The surface covered by this antibody Fv lay across several strands of proliferating cell nuclear antigen from pithoviruses, a mostly hydrophobic patch bordered by polar and charged residues. All structures and binding effects described here came from computation, and none was measured in an experiment.

Target sequence: MEPVVSSFPLTHEIKDGTLHISCSSKGRRREELFIELVERAVYIRNKDNKTLLLCFVVSNKYDCATLKLFYREDRLLFTVQPSQRQDYRVLEFED

Starting heavy chain (HC) and light chain (LC): VH: EVQLVESGGGLVQPGGSLRLSCAASGFTFGKYVMSWVRQAPGKGLEWVSLIFLQDLTSYADSVKGRFIISRDNSKNTLYLQMNSLRAEDTAVYYCARINLDYSGLVWGQGTTVTVSS VL: DIQLTQSPSFLSASVGDRVTITCRASQGISEVLAWYQQKPGKAPKLLIYGASSLDSGVPSRFSGSGSGTEFKLTISSLQPEDFATYYCQQGFNLNPITFGQGTRLEIK

Numbering runs sequentially along each chain, and residues without HC or LC belong to the target. At the start, HC F52 and HC L56 rested on a patch formed by Y43, R45, L52 and C55, while HC Q54 hydrogen-bonded to E36. The third LC loop lay along the strand carrying C55 and V57. Each trial made one swap in the parent, the best design up to that point.

The first trial, LC S30F, was expected to hurt binding. The serine had sat against H12, and with phenylalanine the complex could not be modelled reliably. The ring may have been too bulky for that spot.

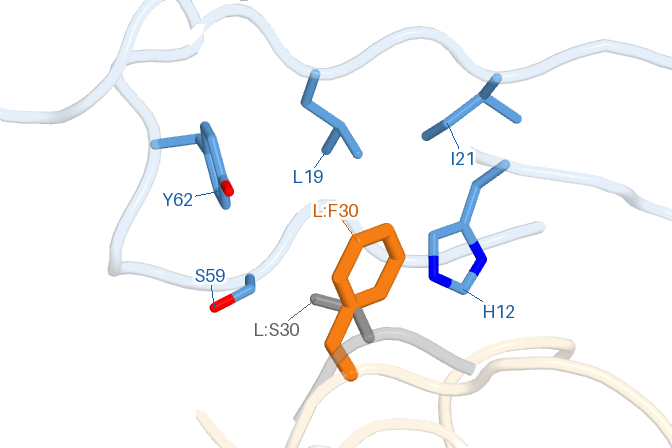
LC S30F near H12, L19, I21, S59 and Y62, with the old side chain gray, the new one orange and target residues blue. The close-ups each come from a single predicted structure, whose polar contacts are dashed; the discussion ignores those that don't recur across predictions.

LC L94Y was expected to hurt badly. Leucine had packed against C55 and V57 while its backbone hydrogen-bonded to that of C55. Tyrosine gave no trustworthy pose, perhaps because its long, rigid side chain could not fit with the backbones paired.

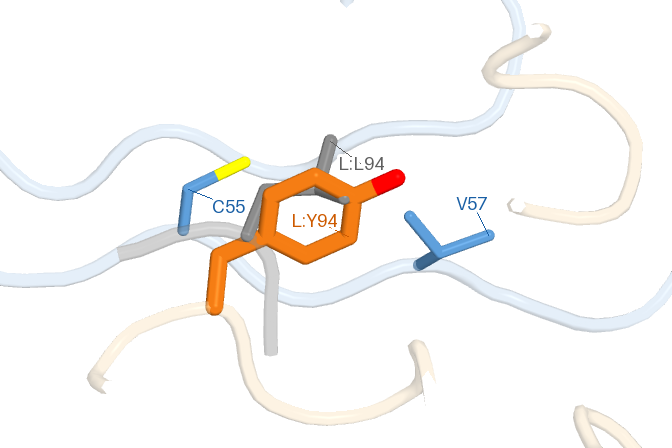
LC L94Y beside C55 and V57.

For HC F52E, in the second HC loop, the predicted harm was large. The phenyl ring had covered Y43, L52 and C55, and without it the binding mode became uncertain. A carboxylate would probably pay heavily to shed water against such nonpolar neighbours.

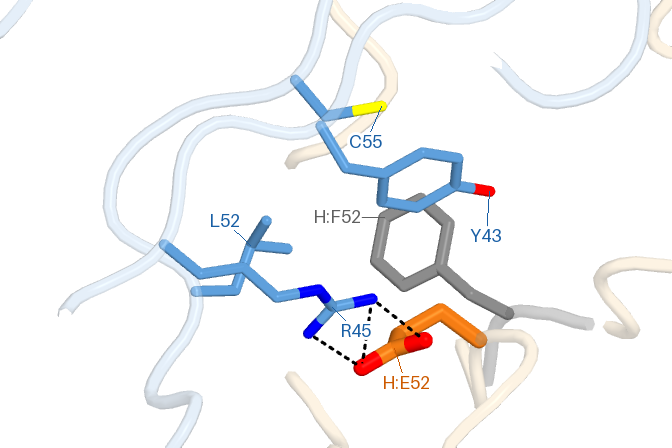
HC F52E with Y43, R45, L52 and C55.

LC N95D was also expected to hurt. Asparagine had only brushed the stretch from L52 to C55; aspartate grazed just L52 and C55, and HC Q54 lost its packing on Y43. A charge seemed poorly suited to this leucine-rich strand.

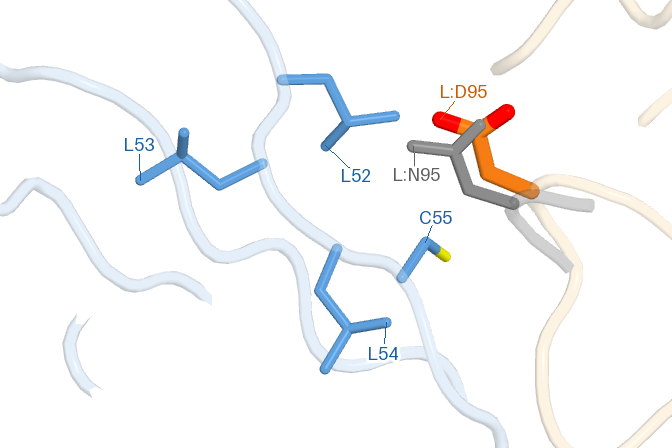
LC N95D along L52, L53, L54 and C55.

LC N95L was expected to help, and it became the parent. Glancing contact gave way to packing on L52 and L54, and LC V32 met V57. Matching leucine with leucines apparently outweighed the loss of the LC Q27 hydrogen bond to the L10 backbone and of LC S30 packing on H12.

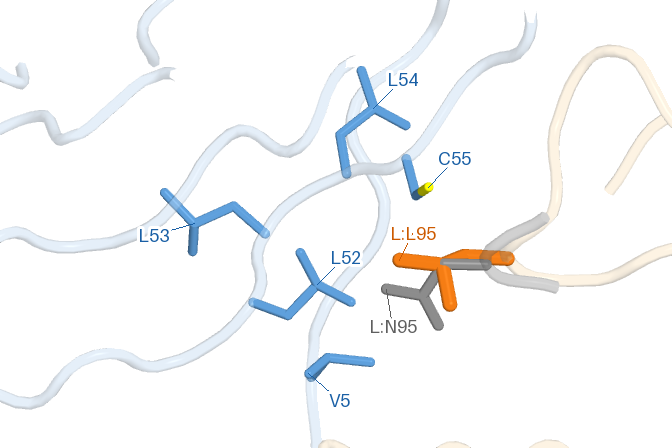
LC N95L with V5 and the stretch from L52 to C55.

The next trial, LC F92G, was predicted to hurt severely. Phenylalanine had lain against L10, I21 and F56, with a backbone hydrogen bond to V57. Glycine yielded no dependable pose, presumably because it left that hydrophobic cluster uncovered and loosened the loop.

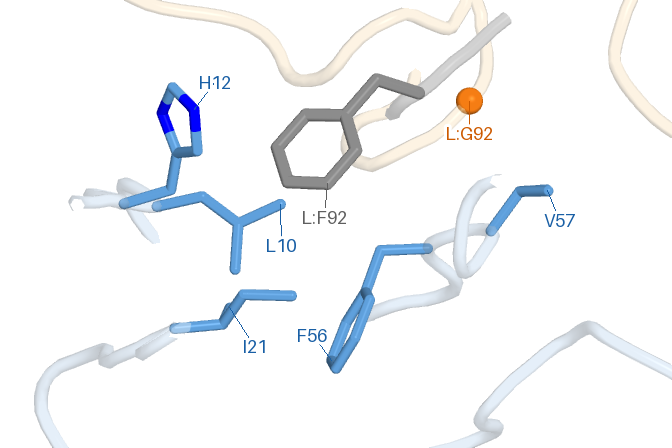
LC F92G, laid onto the earlier design's pose, with L10, H12, I21, F56 and V57.

HC D55V was expected to hurt, although neither residue touched the target steadily. HC L56 came off L52, while LC Q27 regained its hydrogen bond and LC L95 reached C55. These mixed changes offered no clear explanation.

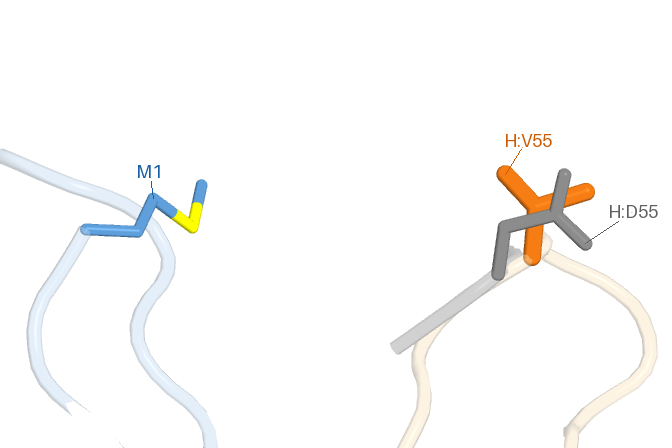
HC D55V with the target's M1.

LC F92I was expected to hurt greatly. Isoleucine kept the backbone bond to V57 but packed on H12 in place of L10, I21 and F56. HC L56 also left L52, and LC V32 left V57. Hydrophobicity alone seemed insufficient without the reach and flat face of a ring.

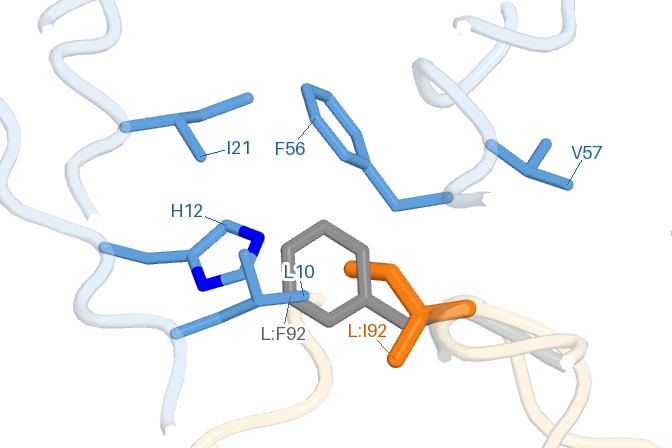
LC F92I with L10, H12, I21, F56 and V57.

With LC L95W, the expected damage was again large. Leucine had fitted against L52 and L54, whereas tryptophan left the placement of the antibody in doubt. The indole probably exceeded the space available.

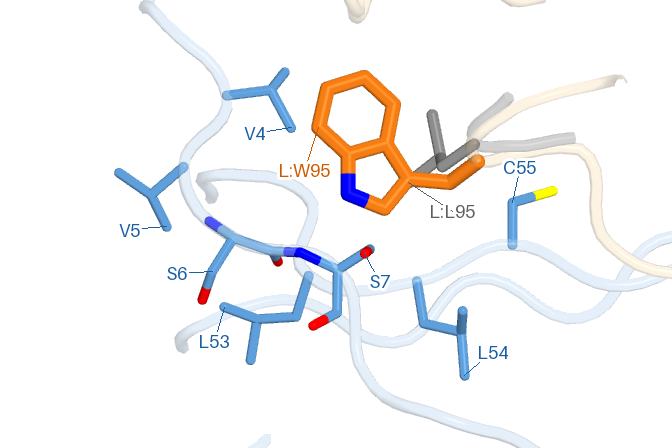
LC L95W among V4 to S7 and L53 to C55.

HC D101E, in the third HC loop, was expected to make little difference and was not kept. The longer side chain added packing on R40 but, like aspartate, held a negative charge near E39. Any repulsion there presumably persisted.

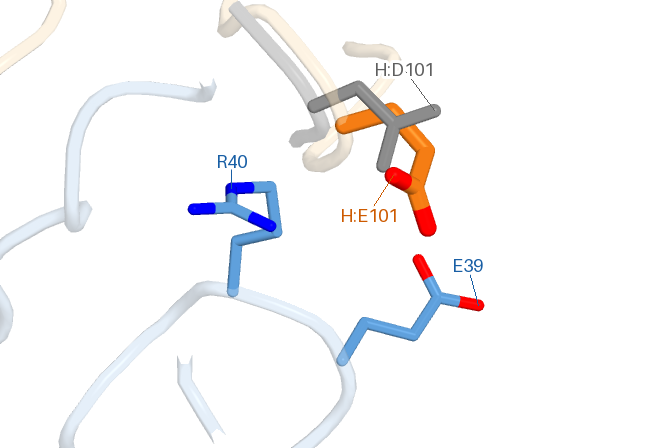
HC D101E beside E39 and R40.

HC F52I was predicted to hurt. Isoleucine held on to Y43 but lost L52 and C55, and new packing of LC E31 on S59 and LC L95 on C55 did not compensate. It did less harm than glutamate had, suggesting that the site favored a nonpolar group broad enough to span the patch.

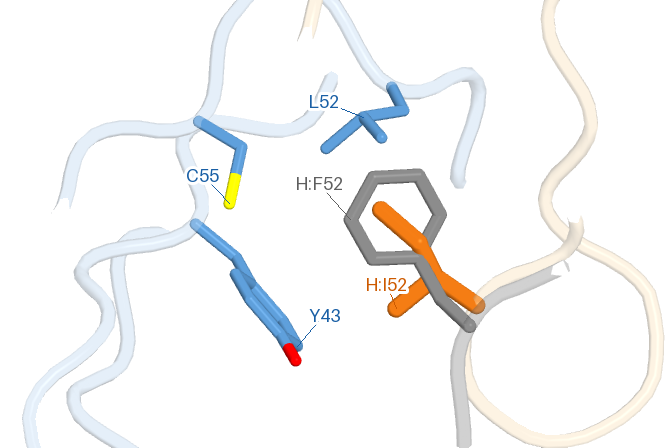
HC F52I with Y43, L52 and C55.

HC S103M was expected to hurt as well. Methionine packed on V57, which serine had scarcely reached, so the contacts did not account for the result. Confining a long, flexible side chain may have cost more than it returned.

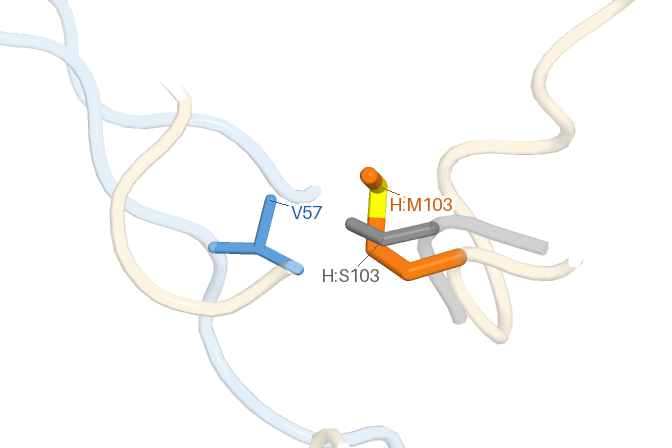
HC S103M next to V57.

HC L100F was expected to help and was carried forward. Leucine had packed on A41; phenylalanine lay against E39 instead, and the LC G50 backbone gained a hydrogen bond to K61. The ring may have covered the aliphatic part of E39, though the benefit could also have come from the shift across the interface.

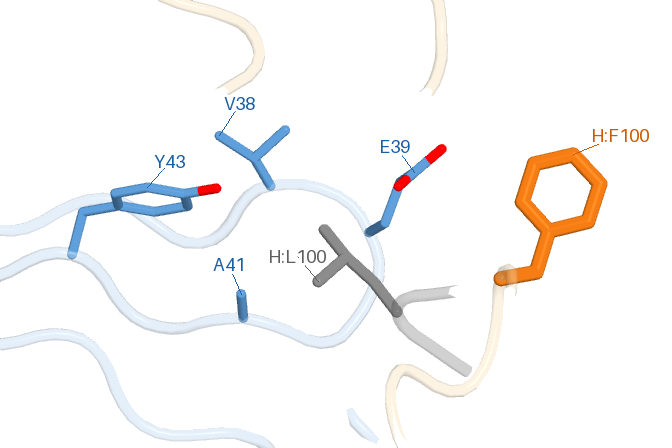
HC L100F with V38, E39, A41 and Y43.

For the framework swap LC Y49H, no real change was expected, and the parent stayed. Tyrosine had only skimmed N60, and histidine made no lasting contact, so there was probably little to lose.

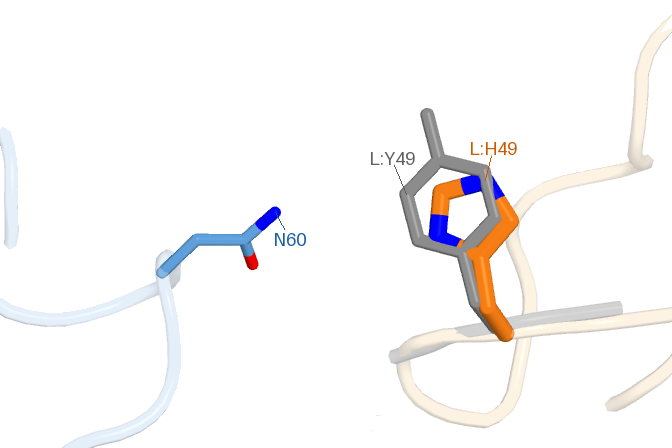
LC Y49H near N60.

LC F92W was expected neither to help nor to hurt appreciably, and was not adopted. Tryptophan preserved the contacts of phenylalanine and added packing on H12 and V57. Elsewhere, HC Q54 left E36 and Y43 to hydrogen-bond with R45, HC Y102 lost its bond to E39, HC L53 met V38 and HC F100 met A41. The position evidently tolerated a larger aromatic, with gains and losses perhaps cancelling.

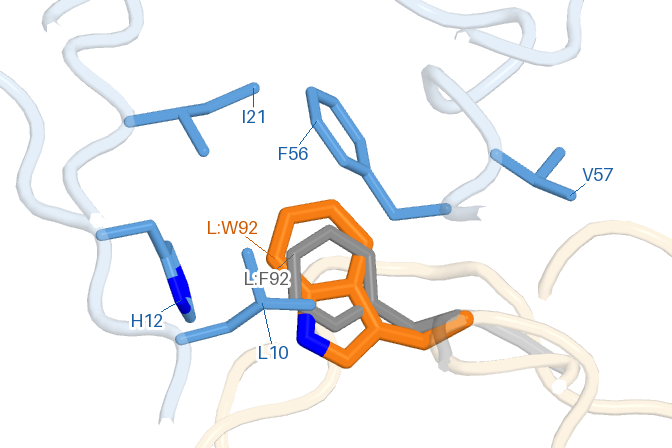
LC F92W with L10, H12, I21, F56 and V57.

LC L95F was expected to hurt substantially. Packing moved from L52 and L54 to L53 and L54, while HC Q54, HC Y102 and HC F100 shifted as in the previous trial. Since those shifts had accompanied a neutral result there, the likelier cause was local: like tryptophan, phenylalanine seemed too bulky here.

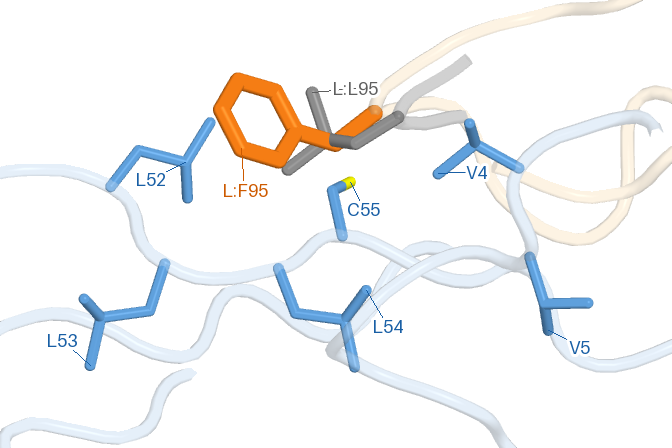
LC L95F with V4, V5 and L52 to C55.

Heavy harm was predicted for LC G50K, in the second LC loop. The glycine backbone had hydrogen-bonded to K61, and with lysine no convincing pose emerged. The new side chain plausibly crowded this close approach and set a positive charge beside another.

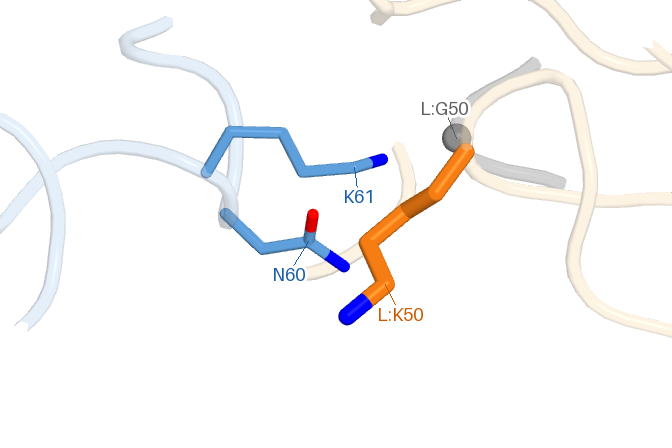
LC G50K, laid onto the earlier design's pose, with N60 and K61.

LC S53D was expected to help and became the parent. Serine had made no steady contact, whereas aspartate hydrogen-bonded to N60 and formed a salt bridge with K61. This complementary charge apparently more than repaid the loss of LC F92 packing on F56.

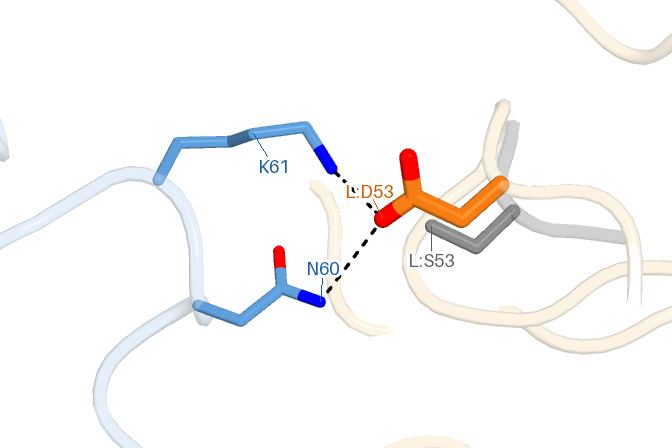
LC S53D with N60 and K61.

That design, carrying LC N95L, HC L100F and LC S53D, was the best overall. It was predicted to bind far better than the starting antibody, and its interface was modelled with confidence.

Final sequences: VH: EVQLVESGGGLVQPGGSLRLSCAASGFTFGKYVMSWVRQAPGKGLEWVSLIFLQDLTSYADSVKGRFIISRDNSKNTLYLQMNSLRAEDTAVYYCARINFDYSGLVWGQGTTVTVSS VL: DIQLTQSPSFLSASVGDRVTITCRASQGISEVLAWYQQKPGKAPKLLIYGASDLDSGVPSRFSGSGSGTEFKLTISSLQPEDFATYYCQQGFNLLPITFGQGTRLEIK

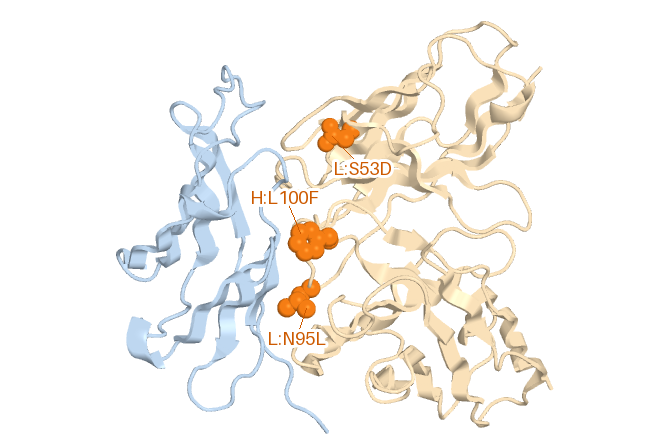
The final complex, with the target pale blue, the binder pale orange and the side chains that differ from the start as orange spheres.

The predictions favored a hydrophobic core fitted by shape: an aromatic at LC 92 against L10 and I21, phenylalanine at HC 52 across Y43, L52 and C55, and leucines at LC 94 and LC 95 along the strand from L52 to V57. Backbone hydrogen bonds from LC 92 to V57 and from LC 94 to C55 ran through this core. At its borders, they favored phenylalanine at HC 100 against E39, glycine at LC 50 close to K61, and aspartate at LC 53 facing N60 and K61. The final model also held hydrogen bonds from HC Q54 to E36 and from HC Y102 to E39.

They disfavored acidic residues at HC 52 and LC 95, smaller replacements for the rings at HC 52 and LC 92, aromatics at LC 30, LC 94 and LC 95, and lysine at LC 50. Valine at HC 55 and methionine at HC 103 also fared worse, so added hydrophobicity was favored only where it appeared to fit the surface.